The binder covers a mixed surface on its target, a YbaK/EbsC family protein from the TACK group. Hydrophobic side chains from strands and loops lie beside a stretch of exposed loop backbone, with charged residues around the rim.

Target sequence: MSREELESYLLNRNVKARILTFEKHTMTVEDAERQLGISRERIIKSLLFIDEDGTPVLGIVTGDKRISDKKLRKACGARKLKLAPPTIVKSLTGYDVGALPPVGHKRSIRTFIDPKVMTFEKVYGGGGEVNALLEIDPKDIKRLSEAEVVDISKE

Starting binder, a 66-residue minibinder: NKKLKKKIEEFFEELEEILEEFFEKLPELIDEIDGDDDEDDNEMDFAQLIYDLMIKIMVLKKEFKN

In silico complex, binder last:
């Protein structure tokens, strides 16, 4: 999966979104905050988890928050969750860790969005490449991924 | 070989920044563990901190190869 494939996905779905490219890497919240000059609250993290059956679960939170294990397990009905290793992220989504967009994965992944993400008109996430960010309306993330909006964050 | 020397110096400058940030965050996490509301959440918090460090090192490694 690549930036071009993400662009094609968005264009085919007629989504008002932009992929921003940079000279430097934007794989971390700190890098994205620096490059964009905006609050980390508008920068989202897409974190992939694996449940006890090997089923992937995607959690989306703002850059100022962490994912709560207890809340996410309750939301998805899992008894146990682990963060997916980088090789598993690549294999399941088609993207590298740090470049993982909230949508446009090579397979459908059950997705949960923290309510704070929905409070912004635009957010910035992984753009499919290490030097790219996706600017998108969080309502489009919810629609495209058929995500559930539920409290999954802490701090 | 001026090019390699400059790349190595930049690598270590960035690595120092990454490690400083990690060591600033680690005591805060340990203090939260002492508050100890939920072991599974604490383990996930540590996993997320390590995951962030790992991504930053992967980025740095890719920059050096370029």
């Amino acid at each position: 999966m690549s930036r071009e494939e993400l662009e094609s996905y968005l264009l085919n779905r007629n989504v008002k979104a932009r992929i921003l490219t940079f000279e430097k890497h934007t794989m971390t919240v700190e890098d994205a905050e620096r490059q964009l000059g905006i609050s980390r609250e508008r920068i989202i993290k897409s974190l992939l988890f694996i449940d006890e059956d090997g089923t992937p679960v995607l959690g989306i939170v703002t850059g100022d928050k962490r994912i709560s294990d207890k809340k996410l397990r309750k939301a998805c009905g899992a008894r146990k969750l682990k963060l997916a290793p980088p090789t598993i992220v690549k294999s399941l989504t088609g993207y590298d860790v740090g470049a993982l967009p909230p949508v446009g994965h090579k397979r459908s992944i059950r997705t949960f969005i923290d309510p704070k993400v929905m409070t912004f008109e635009k957010v910035y996430g992984g753009g499919g490449e290490v030097n790219a960010l996706l600017e998108i309306d969080p309502k489009d993330i919810k629609r495209l991924s058929e995500a559930e909006v539920v409290d999954i964050s802490k701090e | 070989n001026k090019k390699l020397k400059k790349k190595i110096e930049e690598f270590f400058e960035e690595l120092e920044e990454i490690l400083e940030e990690f060591f600033e965050k680690l005591p805060e996490l340990i203090d939260e563990i002492d508050g100890d509301d939920d072991e599974d959440d604490n383990e996930m918090d540590f996993a997320q901190l390590i995951y962030d460090l790992m991504i930053k090192i992967m980025v740095l490694k890719k920059e050096f190869k370029n």

Helix 2 of the binder makes most of the contacts. Its early residues, D41, D45 and Q48, meet the target segment from R66 to K70. Its middle lies against target L47, L83 and V97, and its far end reaches target H25 and M27.

All structures and effects on binding here are a prediction model's judgments, not measurements. Each mutant is made from the running best and compared with it, and its swaps carry forward only if it scores higher.

## Mutant 1: I55L+V59A

Problem: What follows from reshaping one hydrophobic side chain and shortening another late in helix 2, with I55L+V59A?

Solution: Predicted binding is improved, and this becomes the running best. L55 keeps isoleucine's contact with target V97 but gives up M27, while A59 still reaches target H25 and M27. Elsewhere, binder E63 gains a hydrogen bond to target H25, and binder D41 a salt bridge to target K154. The helix may settle better, though neither swap can be credited alone.

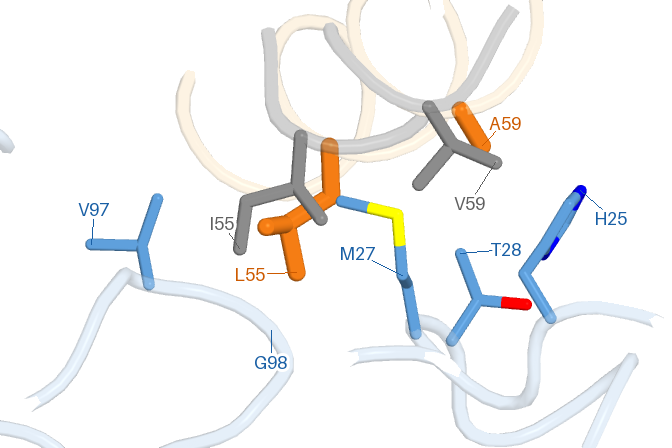
I55L+V59A near target H25, M27 and V97, with old side chains gray, new ones orange and target residues blue. In every panel, a dashed line is a polar contact in that particular model; only those that persist from model to model count as bonds in the text.

## Mutant 2: P27Q

Problem: Does it matter if P27Q replaces a proline in helix 1?

Solution: The mutant scores above the running best, so Q27 is kept. Neither residue makes lasting contact with the target, and contacts do not explain the gain. Proline lacks the backbone NH that helical hydrogen bonding uses, so glutamine may steady the binder's fold.

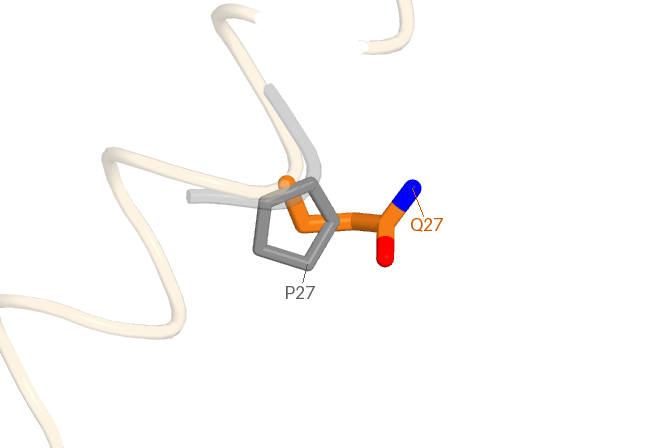
P27Q, with no target residue near enough to draw.

## Mutant 3: Y51R

Problem: How does Y51R fare, putting a positive charge in the middle of helix 2?

Solution: Predicted binding is essentially unchanged, and Y51 stays. Tyrosine rests against target L47, L83 and V97. Arginine keeps only L83 of these but hydrogen-bonds to the backbone of target A84. Farther along, a backbone hydrogen bond from binder A59 to target H25 replaces the contacts of binder E63. Gains and losses may cancel.

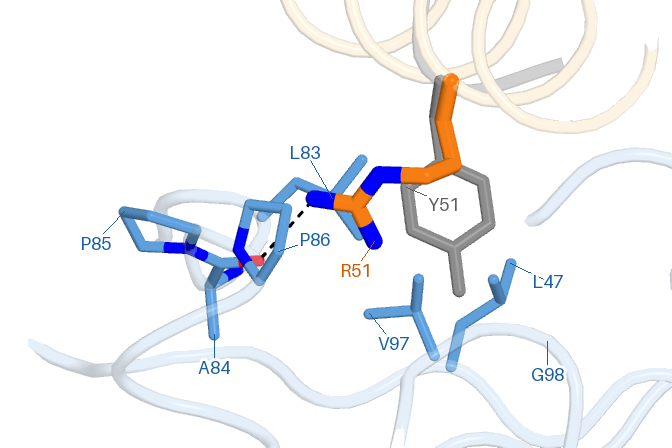
Y51R beside target L47, L83, A84 and V97.

## Mutant 4: Y51F

Problem: What if Y51F removes only the hydroxyl at that position?

Solution: It scores level with the running best and is not kept. Phenylalanine covers target L47, L83 and V97 just as tyrosine does, suggesting that the hydroxyl adds little on this hydrophobic patch.

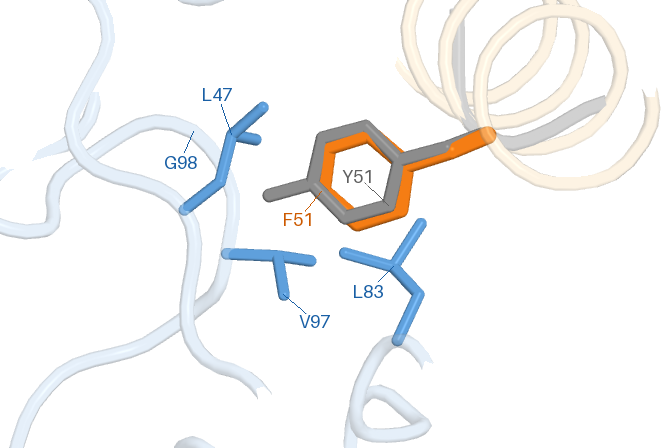
Y51F with target L47, L83, V97 and G98.

## Mutant 5: D45E

Problem: D45E lengthens an acidic side chain in helix 2 by one carbon. What is the effect?

Solution: The swap is computed to be unfavorable, so D45 remains. Either acid forms salt bridges with target R66 and K154, and glutamate even adds packing against R66. The contacts leave the loss unexplained, though the longer chain may cost more to hold in place.

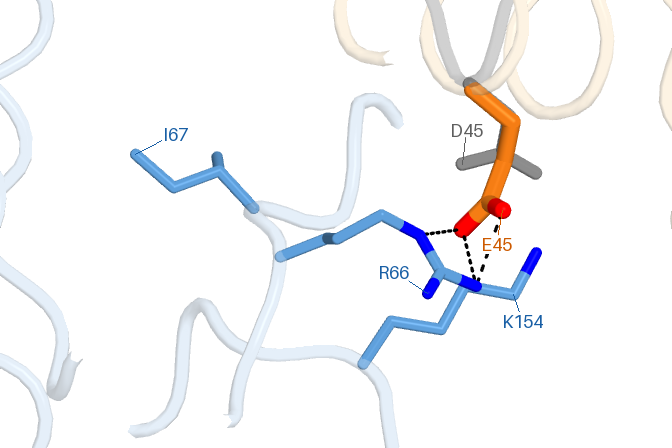
D45E near target R66, I67 and K154.

## Mutant 6: I33V

Problem: What comes of trimming a residue in the binder's loop with I33V?

Solution: Predicted binding is about the same, and I33 is retained. Neither side chain steadily engages the target, so the missing methyl group probably matters little to the interface.

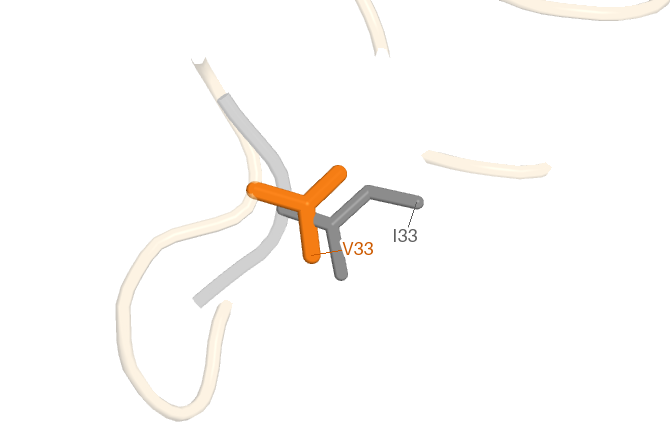
I33V, with no target residue within drawing range.

## Mutant 7: E13K+D40E

Problem: E13K+D40E reverses a charge in helix 1 and extends an acid at the start of helix 2. How does the pair score?

Solution: It is computed to be neutral, and neither swap is kept. Binder position 13 has no stable target contact before or after. E40 gains a salt bridge with target R73 but, like aspartate, sits near the negative target D69. A salt bridge at the rim may be worth little where water competes for the charges.

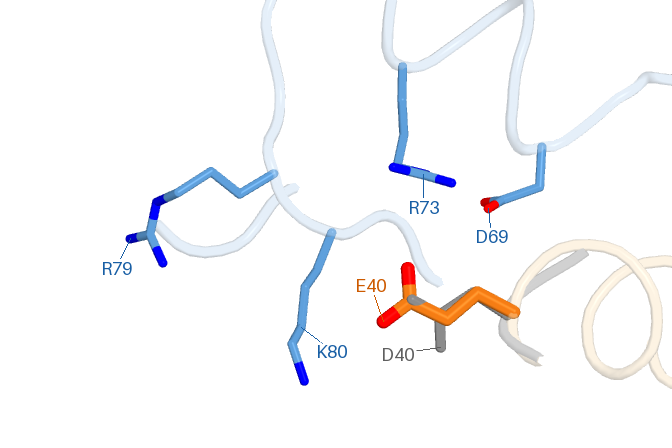
D40E with target D69, R73, R79 and K80.

## Mutant 8: D45W+A59Y

Problem: What happens when D45W+A59Y adds two aromatic rings to helix 2?

Solution: The predicted loss is large, and the pair is discarded. Previously, D45 paired with target R66 and K154, and A59 lay against target H25. The mutant cannot be placed reliably on the target, so its contacts are unknown. Lost charge pairing, added bulk or both could be responsible.

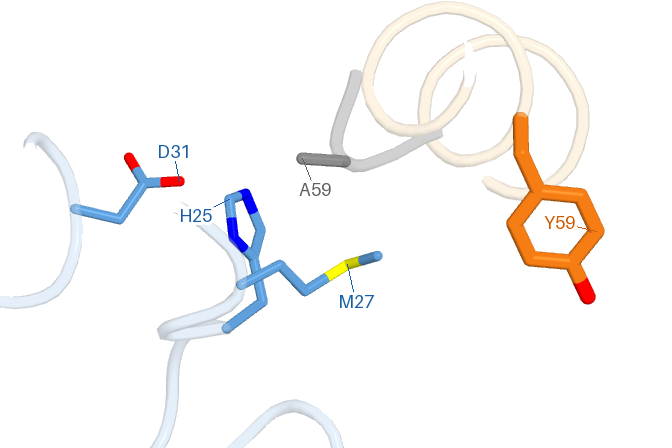
A59Y overlaid on the earlier design's pose, near target H25, M27 and D31.

## Mutant 9: A59S

Problem: How does a small polar residue fare late in helix 2, with A59S?

Solution: The mutant scores alongside the running best, which keeps A59. Serine trades alanine's contact with target H25 for packing against target M27 and a hydrogen bond to target D31. Binder K56 and K62 also gain packing, on target E30 and M27 respectively. The cost of stripping water from the hydroxyl may offset these additions.

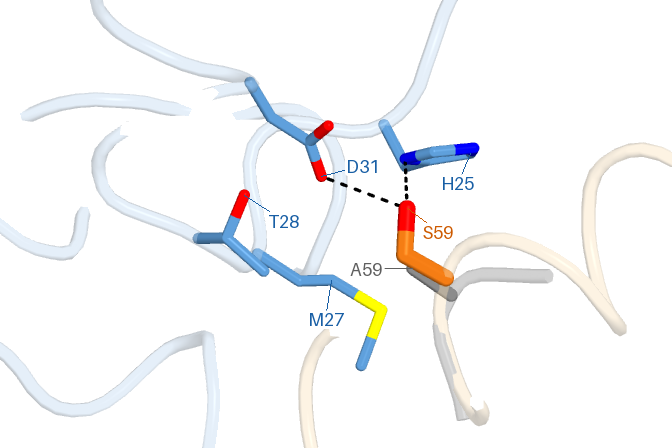
A59S among target H25, M27, T28 and D31.

## Mutant 10: L29Y+K56P

Problem: L29Y+K56P places tyrosine in helix 1 and proline in helix 2. What results?

Solution: Predicted binding is sharply reduced, and both swaps are dropped. L29 only grazes target R66, and Y29 has no persistent contact. P56 touches target T28 but loses lysine's salt bridge to target E30. Contacts shift at both ends of helix 2, with binder M58 leaving target M27 and binder K62 leaving target V130. Proline plausibly distorts this helix, although its effect is not isolated.

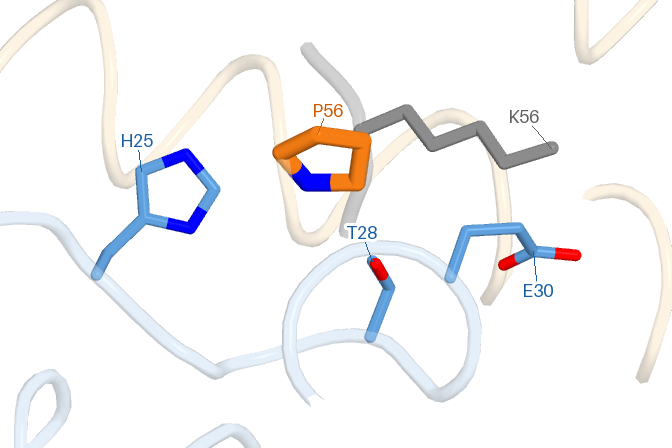
K56P beside target H25, T28 and E30.

## Mutant 11: Q48V

Problem: What does Q48V do by exchanging an amide for a short hydrophobic group midway along helix 2?

Solution: It scores below the running best, so Q48 stays. Glutamine lies against target R66 and I67 and hydrogen-bonds to the I67 backbone. Valine's side chain cannot make that bond and merely brushes target L83. This site seems to favor a polar group with enough reach.

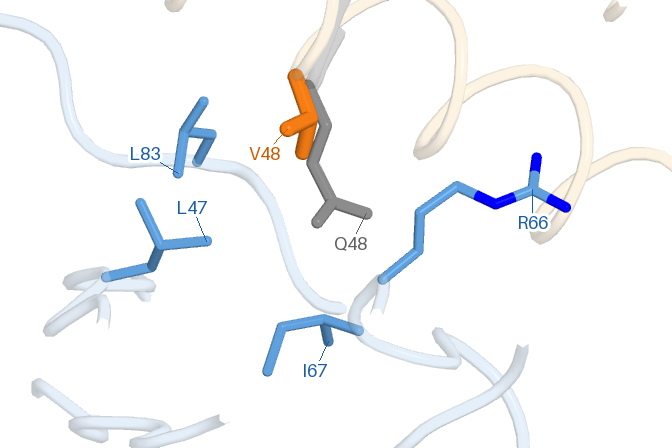
Q48V with target L47, R66, I67 and L83.

## Mutant 12: L55F

Problem: L55F enlarges a hydrophobic residue in helix 2. How does the prediction respond?

Solution: The swap is computed to be strongly unfavorable, and L55 remains. Phenylalanine keeps leucine's contact with target V97 and adds G98, while binder M44 and Y51 gain contacts with target L83 and A84 respectively. These additions do not explain the loss. Since isoleucine and leucine are both accommodated, the rigid ring may be too bulky here.

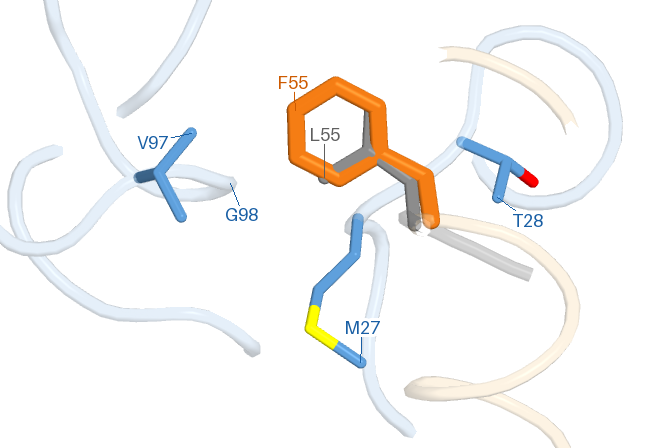
L55F near target M27, T28, V97 and G98.

## Mutant 13: M44F

Problem: What if M44F replaces a flexible side chain with a ring early in helix 2?

Solution: Predicted binding is reduced, and M44 is retained. Methionine nestles among target F49, D69, L81 and K82. Phenylalanine leaves K82 and picks up target I67 and S68, while binder D41 loses its hydrogen bonds to the backbone of target D69 and K70. The ring may push this neighboring anchor out of place.

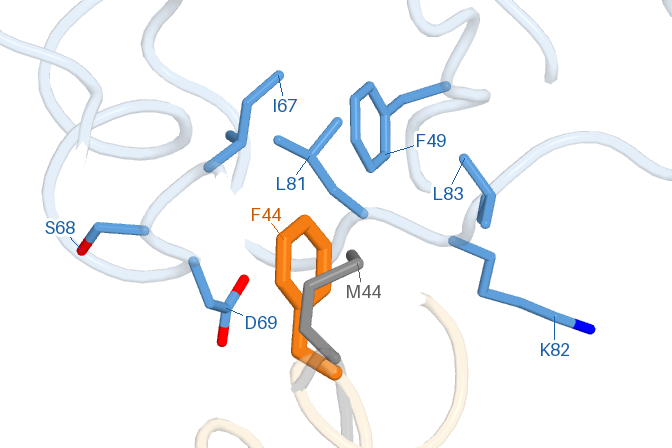
M44F among target F49, I67, S68, D69, L81 and K82.

## Mutant 14: D41E+K62Y

Problem: D41E+K62Y alters both ends of helix 2. How does it compare?

Solution: It brings a predicted gain and becomes the running best. E41 preserves aspartate's bonds to the target D69 and K70 backbone and its salt bridge to target K154, adding a hydrogen bond to S68 and packing against S68 and D69. Y62 keeps lysine's contact with target V130 and spreads onto H25 and M27, though binder M58 loses touch with M27. Longer reach, broader packing or both may account for the gain.

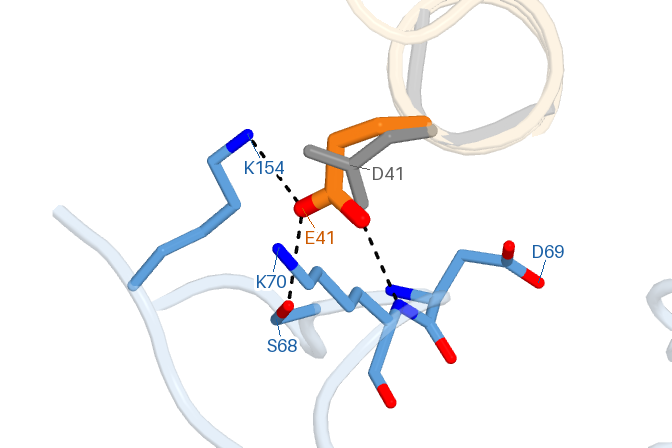
D41E beside target S68, D69, K70 and K154.

## Mutant 15: E41D+Q48S

Problem: What is the effect of shortening two polar side chains in helix 2 with E41D+Q48S?

Solution: The mutant scores far below the running best and is set aside. D41 still bonds to the backbone of target D69 but loses target S68, K70 and K154. S48 lacks glutamine's bond to the target I67 backbone and only skims target L83. Loosening two holds on the same segment may explain the size of the loss, but their shares cannot be separated.

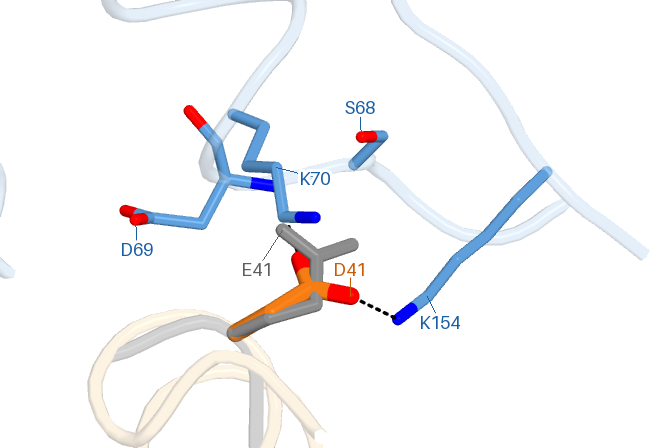
E41D with target S68, D69, K70 and K154.

## Mutant 16: D31E+D40E

Problem: D31E+D40E lengthens an acid in each binder helix. Does the prediction move?

Solution: Predicted binding is effectively unchanged, so neither swap carries forward. Binder position 31 makes no sustained target contact either way. Position 40 switches its salt bridge from target K80 to R73, which binder D38 loses, while binder E32 pairs with target R66. The rim charges appear simply to exchange partners.

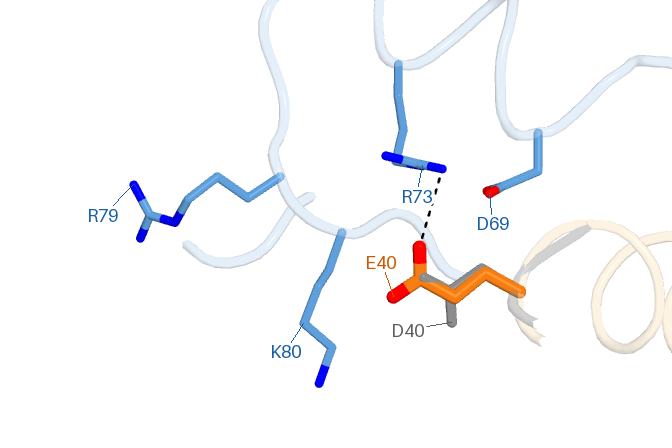
D40E near target D69, R73, R79 and K80.

## Mutant 17: E43D+Y51F

Problem: How does E43D+Y51F fare, shortening an acid and removing a hydroxyl in helix 2?

Solution: There is no clear predicted gain or loss, and the running best stands. Neither acid at binder position 43 holds a target contact. F51 preserves the packing against target L47, L83 and V97, again suggesting that the hydroxyl is dispensable.

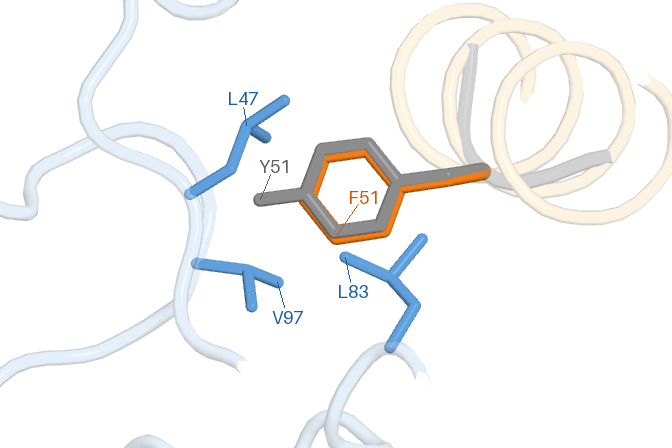
Y51F beside target L47, L83 and V97.

## The resulting design

The overall best is mutant 14, which carries P27Q+D41E+I55L+V59A+K62Y. It scores far above the starting binder, and its interface is predicted with confidence.

Final sequence: NKKLKKKIEEFFEELEEILEEFFEKLQELIDEIDGDDDEDENEMDFAQLIYDLMLKIMALKYEFKN

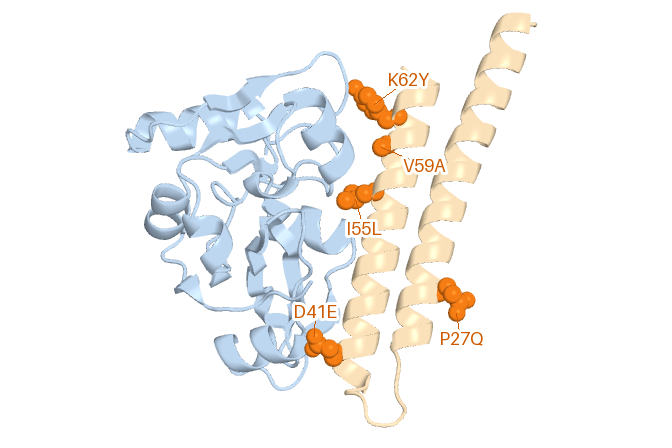
The whole final complex, with the target pale blue, the binder pale orange and side chains that differ from the start as orange spheres.

## What this target wants

The predictions favor an unbroken helix with polar anchors of the right length. Glutamate at binder position 41 and glutamine at 48 reach the target backbone between I67 and K70, while aspartate suits position 45 better than glutamate for pairing with target R66 and K154.

For packing, they favor flexible methionine at binder position 44 and leucine at 55. Tyrosine or phenylalanine at 51 covers target L47, L83 and V97, and arginine is tolerated. Near target H25 and M27, the best design has a small residue at 59 and tyrosine at 62, though the gains involving 41, 55, 59 and 62 all come from paired swaps.

The predictions argue against phenylalanine at 44 or 55, short side chains at 48 and proline within the helices, as well as large rings at 45 and 59 together. Rearranging salt bridges at the rim offers little, and added contacts alone do not ensure better predicted binding.